Side-chain chemistry in a minibinder designed against RelE

The starting design was a helical minibinder of 90 residues, modelled with its second and third helices against the strands and neighbouring loops of its target, the addiction module toxin RelE from Bacteroidota. Every structure and binding outcome described here came from computation, not experiment.

Target sequence: MNYNVIATHRFEKEIKRLVKKYPSLKTEFSLLIHQLKQSPKKGINIGNNCYKIRLAIASKGKGKSGGARVISYLYNSNETVYLLTVYDKNEKSGLKPNELKEMIENLVLD

Starting binder sequence: GVDALIAALKKLKDKAKDKDLDKLLDILIDFLEHDGKDDPEERRQVLEYGLKETRQGIKDANDPEKGKDMSKEDKEILKELEKAIKKMLQ

Structure prediction before any mutation:
Amino acid sequence: MNYNVIATHRFEKEIKRLVKKYPSLKTEFSLLIHQLKQSPKKGINIGNNCYKIRLAIASKGKGKSGGARVISYLYNSNETVYLLTVYDKNEKSGLKPNELKEMIENLVLD
Amino acid sequence: GVDALIAALKKLKDKAKDKDLDKLLDILIDFLEHDGKDDPEERRQVLEYGLKETRQGIKDANDPEKGKDMSKEDKEILKELEKAIKKMLQ
């Protein structure tokens, strides 16, 4: 059975901006959605049922950046993967302390 | 240190022919260079993930069905990868 993949409002705003800046991300994101429906634990586990997933940015050149990172949250109770945030590694080195926990708290209260 | 590990992983990636092994090495290099280089917590998370995946790869390589098409060189790369990660985590 396939998992649902749902983007949060924050994620949708972020991915729209990044795709406008880096059009190649549209294809990479579409592929990610398909992969997550079958493989909800894609990426490296960073705790709190969250995963960090690399997205390539072909238009930036490989030697300058690590592309983008997607943070997902796997909510097994309703078989859903939530896409919490996406960021360009050139703009943001990682999540701040407590940022991950806060994103999950906001999502669960919805 | 971390730079030496990254350089070693890049050399192993150049030799790897198995698609899953190549993908694992690519992920580890990217995350070590961009997430784990200056952050010990991120580095530990990436290395622990890498160790788990490498050990699964070795288990699969020794499985008569799953490992039958994996080259001797790729099996040796898995062993070298495990050794390097374990050393970094100690």

On binder helix 2, Asp26 formed a salt bridge with target Arg54, while Asp30 lay against that arginine and paired with target Arg69. Binder Phe31 rested on target Ile44, Lys52, Arg54 and Arg69. Binder His34 hydrogen-bonded to target Gly66 and Lys89, and binder Asp35 formed salt bridges with target Lys52, Arg69 and Lys89. On helix 3, Glu42 paired with target Lys52, Gln45 leaned on target Ile46, and Tyr49 lay against target Ile44.

Each step made one or more substitutions in the parent sequence, meaning the best binder found up to that point.

Step 1, V46F, gave a large predicted loss. Binder Val46 had only grazed target Ile44, and with phenylalanine there the binder could not be placed reliably. A lightly touching position evidently need not have room for an aromatic ring. The starting design remained the parent sequence.

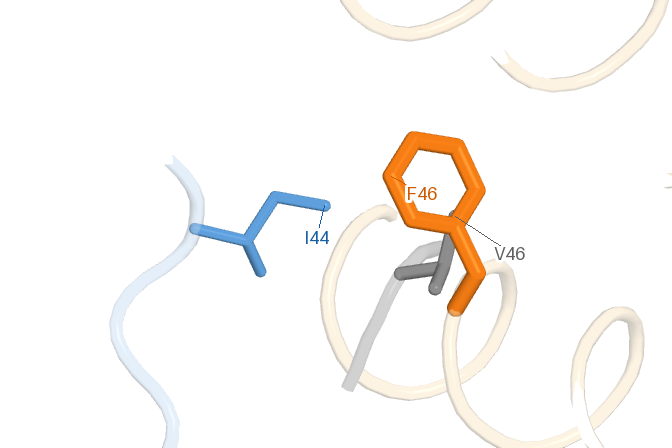
V46F beside target Ile44, with the old side chain in gray, the new one in orange and the target in blue. Dashes in these pictures mark polar contacts in a single prediction; some don't hold up in repeat predictions, and the text doesn't count them.

In step 2, F31D/Y49F was expected to reduce affinity sharply and was discarded. Both original rings had touched target Ile44, and the variant had no dependable binding mode. Aspartate at position 31 probably gave up too much nonpolar surface despite the positive charges nearby, but its effect could not be separated from removal of the tyrosine hydroxyl.

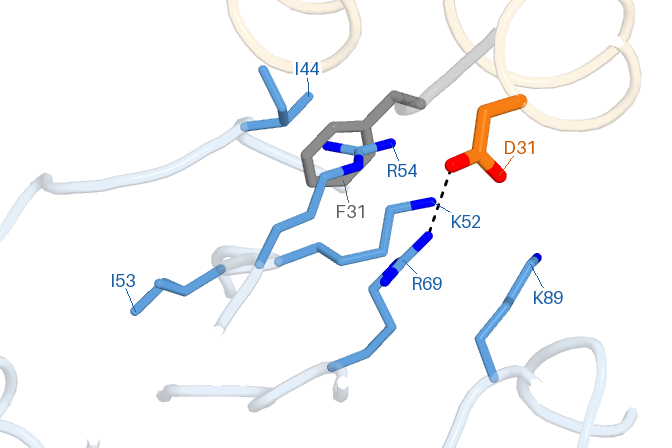
F31D among target Ile44, Lys52, Arg54 and Arg69.

Step 3 introduced E42Y, a large predicted loss that left the parent sequence unchanged. Binder Glu42 had paired with target Lys52, whereas the tyrosine variant found no convincing fit. Tyrosine is normally uncharged, so the missing salt bridge was a likely cause.

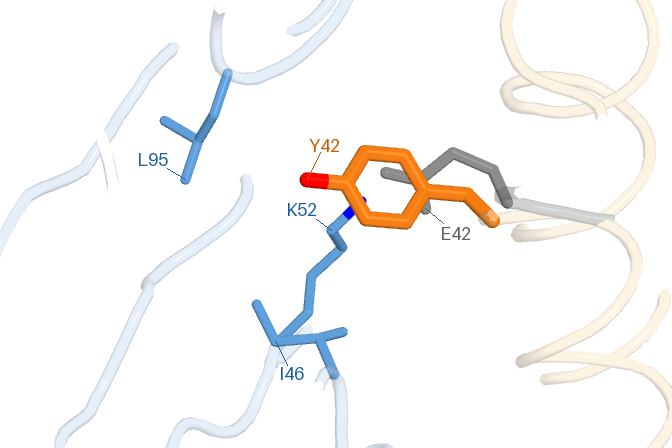
E42Y laid onto the parent's pose, with target Ile46, Lys52 and Leu95.

With D30K in step 4, predicted affinity fell steeply, and the substitution was dropped. Binder Asp30 had sat against target Arg54 and Arg69. The variant's placement was uncertain, but a lysine there would plausibly exchange attraction to the arginines for repulsion.

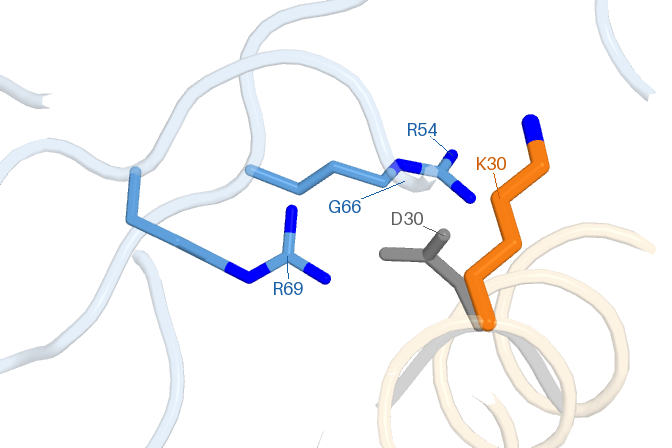
D30K laid onto the parent's pose, with target Arg54, Gly66 and Arg69.

Step 5 tried F31I, which brought a large predicted loss and was rejected. The binder's ring had spanned target Ile44, Lys52, Arg54 and Arg69, and no reliable complex emerged with isoleucine. Hydrophobicity alone seemed insufficient. A flat ring can lie along lysine and arginine side chains in a way that a shorter, branched group cannot easily copy.

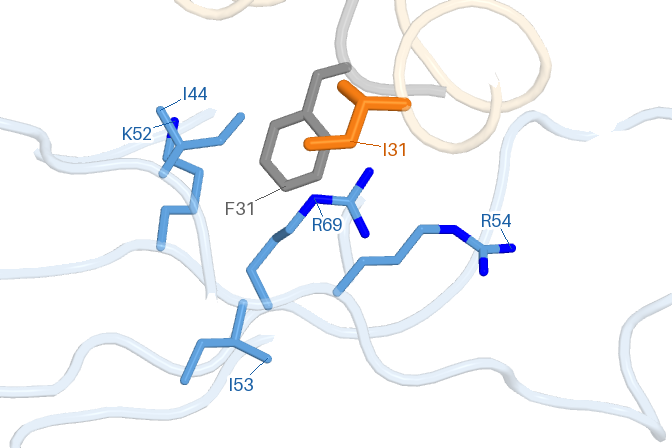
F31I with target Ile44, Lys52, Ile53, Arg54 and Arg69.

E42K, in step 6, was expected to reduce affinity greatly, so the glutamate stayed. The substitution replaced an acidic partner of target Lys52 with a like charge, and the binder had no well-defined position. Since neutral tyrosine had also fared badly, loss of the acid was the simplest shared explanation, with repulsion a possible extra cost.

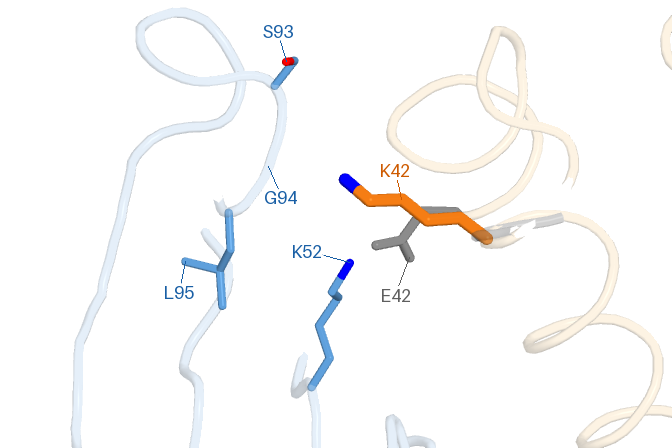
E42K overlaid on the parent's pose, near target Lys52, Ser93, Gly94 and Leu95.

Step 7 made D35Y, and the large predicted loss ruled it out. Binder Asp35 had engaged target Lys52, Arg69 and Lys89 together, while no contacts could be trusted for the tyrosine. A compact carboxylate presumably suited this cluster of positive charges better than a bulky neutral ring.

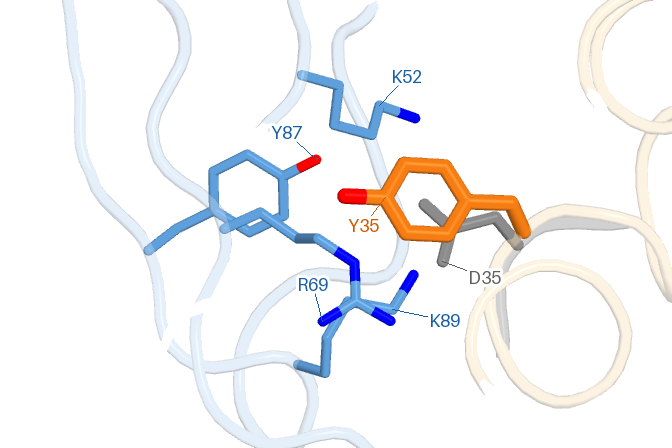
D35Y overlaid on the parent's pose, near target Lys52, Arg69, Tyr87 and Lys89.

In step 8, D30W produced a large predicted loss and was set aside. Tryptophan could not reproduce the aspartate's salt bridge to target Arg69, and the complex was poorly defined. Its bulk may also have been hard to accommodate beside target Arg54.

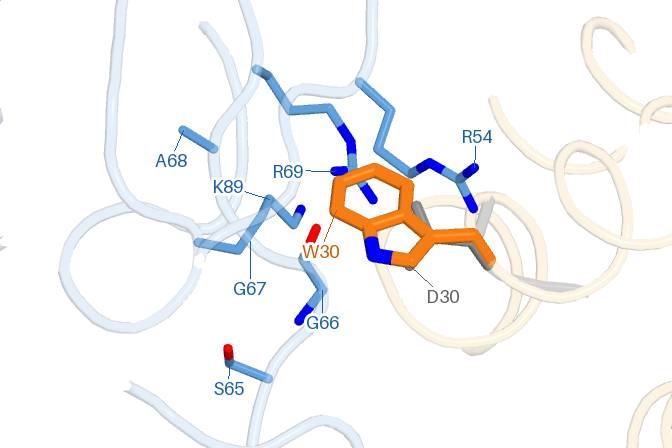
D30W laid onto the parent's pose, with target Arg54, Ser65 through Arg69, and Lys89.

Step 9 combined D30E/D35E for a predicted loss, less severe than the earlier ones but enough to keep the parent sequence. The binder's aspartates had shared target Arg69, with Asp35 also reaching target Lys52 and Lys89. Glutamate retains the charge and adds a methylene group, yet the variant could not be positioned with certainty. This suggested that reach mattered as well as charge, at one or both sites.

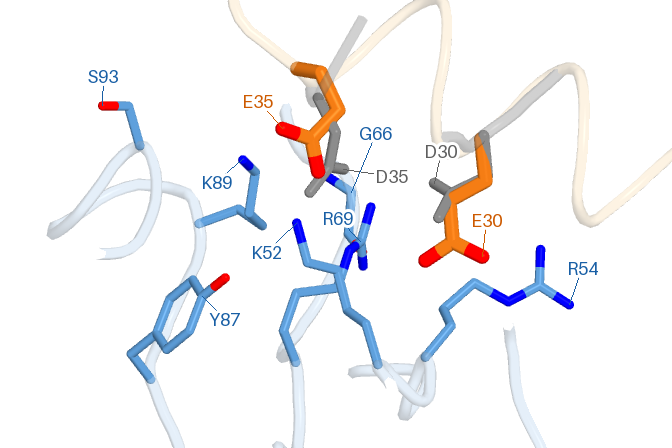
D30E/D35E laid onto the parent's pose, with target Lys52, Arg54, Arg69 and Lys89.

D30L/E42Q, at step 10, was expected to reduce affinity strongly and was not retained. It removed acids that had paired with target Arg69 and Lys52, leaving no credible bound arrangement. The replacements were roughly the size of the originals, which pointed toward lost charge, although neither could be blamed individually.

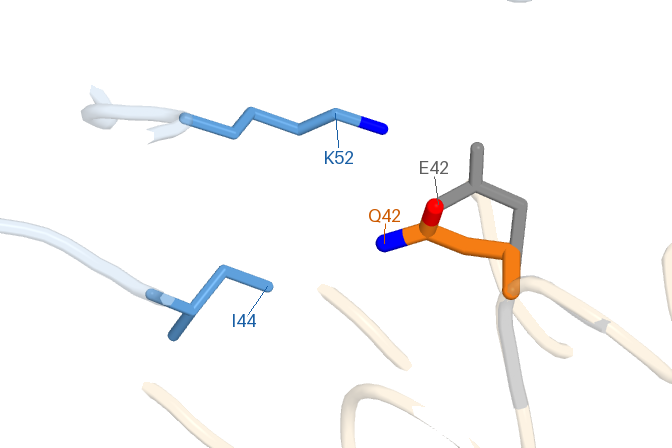
E42Q overlaid on the parent's pose, beside target Ile44 and Lys52.

For step 11, F31V, the predicted loss was large, and phenylalanine was kept. Valine offered even less surface than isoleucine to cover target Ile44 and the surrounding basic side chains, and it too gave no trustworthy placement. Both results fitted a need for the ring's size or shape.

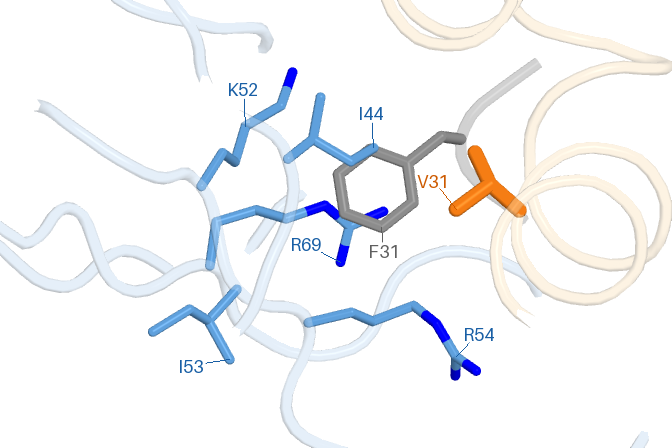
F31V among target Ile44, Lys52, Ile53, Arg54 and Arg69.

Step 12 tested D30Y, which lowered predicted affinity greatly and was discarded. The salt bridge to target Arg69 was no longer possible, and the binding mode was unresolved. Lysine, tryptophan and tyrosine had now each fared badly here, and all replaced a small acid with something larger that lacked its negative charge.

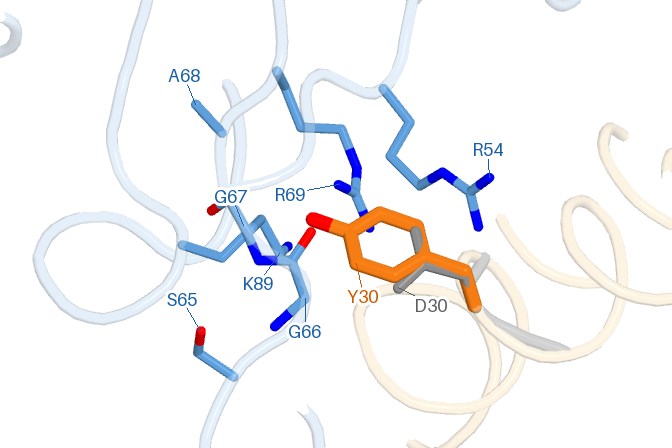
D30Y laid onto the parent's pose, with target Arg54, Gly66, Gly67 and Arg69.

In step 13, D35K gave a large predicted loss, so the starting design was still the parent sequence. Where the aspartate had attracted target Lys52, Arg69 and Lys89, lysine yielded no reliable complex. Read alongside D35Y, this suggested that the cluster needed a counter-charge, and another positive group probably added repulsion.

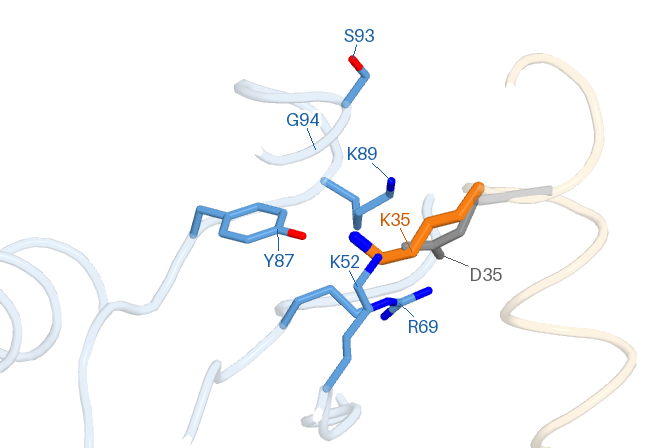
D35K laid onto the parent's pose, with target Lys52, Arg69, Tyr87 and Lys89.

Step 14 combined E65K/M70I for a predicted gain, and the variant became the parent sequence. Both positions lay in a binder loop, with no persistent target contact before or after. The contacts therefore did not explain the gain, and neither substitution could be credited alone.

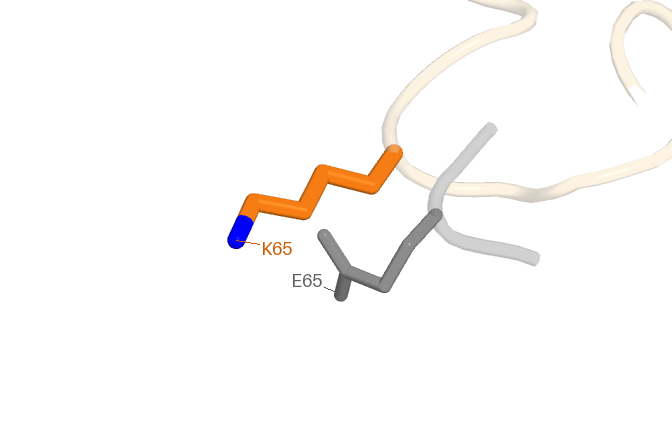
E65K, with no target residue close enough to be drawn.

Q45F, in step 15, was expected to reduce affinity sharply relative to this new parent sequence and was dropped. Binder Gln45 now only brushed target Ile44, Asn45 and Ile46, and the phenylalanine variant could not be placed dependably. As at neighbouring binder position 46, a ring may have been too bulky.

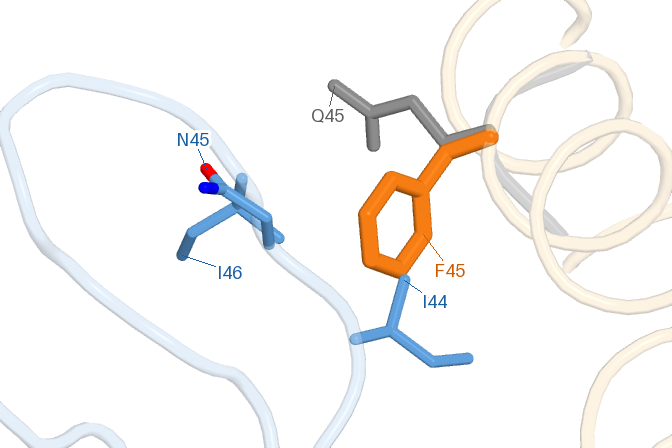
Q45F overlaid on the parent's pose, beside target Ile44, Asn45 and Ile46.

Step 16, Y49T, left predicted affinity essentially unchanged and was not adopted. Threonine kept the tyrosine's contact with target Ile44, and also touched target Asn45 and hydrogen-bonded to its backbone. The binder shifted, bringing its Ile27 against target Gly43 and Ile44 and its His34 into a hydrogen bond with target Arg54. In exchange, binder Asp26 lost its salt bridge to target Arg54, and binder Asp30 lost its contacts with target Arg54 and Arg69. The new interactions apparently balanced those given up.

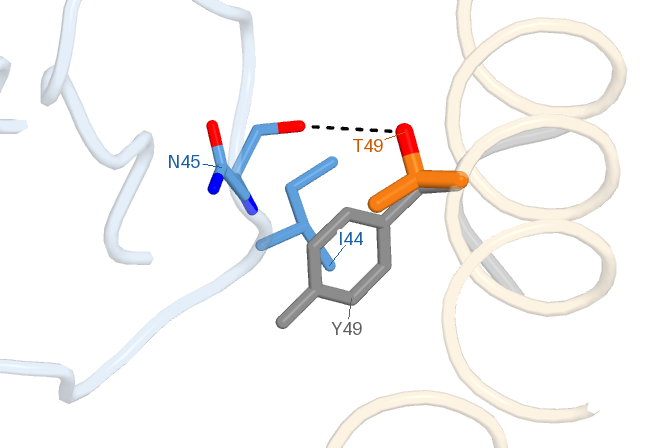
Y49T with the old binder laid onto the new pose, beside target Ile44 and Asn45.

With D26Q/D35E in step 17 came a large predicted loss, and the pair was rejected. One substitution neutralized a partner of target Arg54, while the other lengthened the acid facing target Lys52, Arg69 and Lys89. No convincing complex resulted. Either could have contributed, since neither was tried alone.

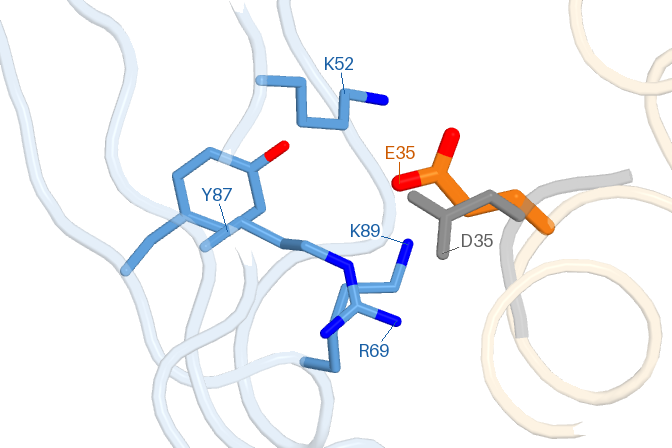
D35E laid onto the parent's pose, with target Lys52, Arg69, Tyr87 and Lys89.

Step 18 introduced Q45L, which was expected to enhance affinity and joined the parent sequence. In place of glutamine's glancing contacts, leucine settled against target Ile46, and binder Tyr49 gained a contact with target Gly43. A nonpolar side chain of similar size plausibly matched the isoleucine better than a polar amide did, without the bulk of phenylalanine.

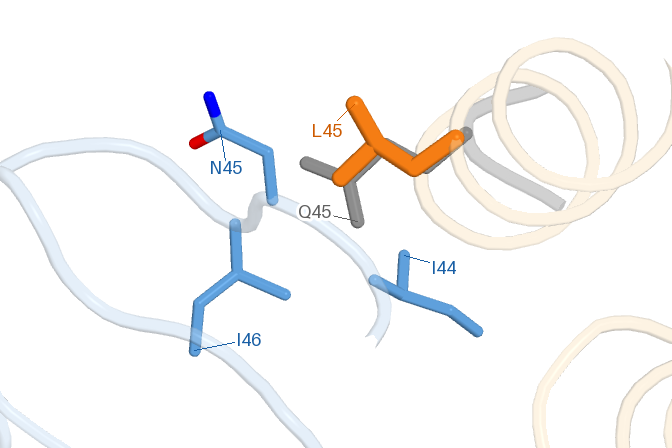
Q45L beside target Ile44, Asn45 and Ile46.

In step 19, K13F brought a predicted gain and was carried forward. Neither lysine nor phenylalanine at this site on binder helix 1 made lasting contact with the target. Elsewhere, binder Asp30 gained a hydrogen bond to the backbone of target Gly67, and binder His34 stopped resting on target Gly66. An indirect effect on the arrangement of the helices was possible, but the contacts did not establish a cause.

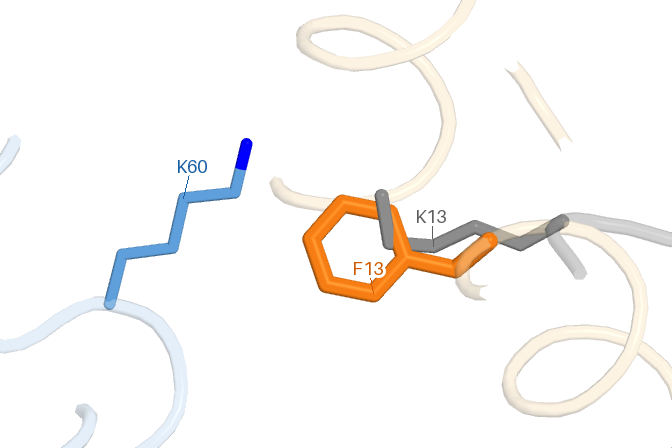
K13F with target Lys60.

The best design overall was this variant, K13F/Q45L/E65K/M70I. It represented a large predicted gain over the start, with a confidently modelled interface.

Final binder sequence: GVDALIAALKKLFDKAKDKDLDKLLDILIDFLEHDGKDDPEERRLVLEYGLKETRQGIKDANDPKKGKDISKEDKEILKELEKAIKKMLQ

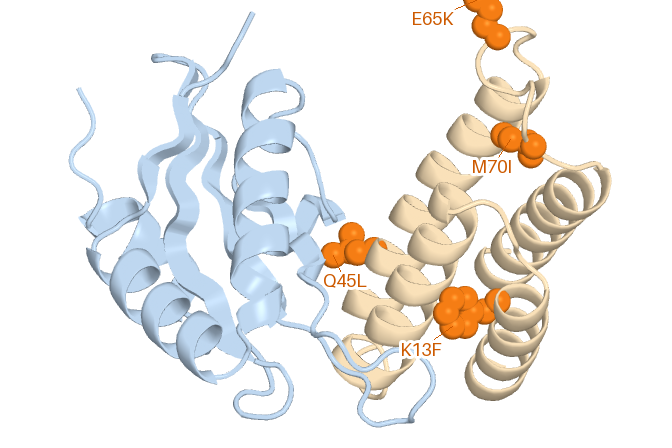
The whole final complex, with the target in pale blue, the binder in pale orange and the side chains that differ from the start as orange spheres.

Taken together, the predictions favored a binder that met this basic face of RelE with acids arranged around an aromatic ring. In the final model, binder Asp26 paired with target Arg54, binder Asp30 with target Arg54 and Arg69, binder Asp35 with target Lys52, Arg69 and Lys89, and binder Glu42 with target Lys52. Single substitutions supported keeping the acids at positions 30, 35 and 42, whereas position 26 was never tested alone. Aspartates at 30 and 35 were preferred to a pair of glutamates. Binder Phe31, lying across target Ile44 and the nearby basic side chains, was strongly favored over smaller branched residues.

Around that centre, binder Ile27 touched target Arg54, binder His34 met target Lys89, and binder Val46 and Tyr49 lay against target Ile44. The predictions favored modest aliphatic side chains at binder positions 45 and 46, although Leu45 was no longer among the steady contacts in the final model. Position 49 tolerated threonine with a shift in pose. Binder Phe13 and the Lys65/Ile70 pair were also favored, without steady target contacts to explain why. The changes to avoid, by these predictions, were removing or reversing the interface's negative charges, shrinking the binder's Phe31, and putting phenylalanine at binder position 45 or 46.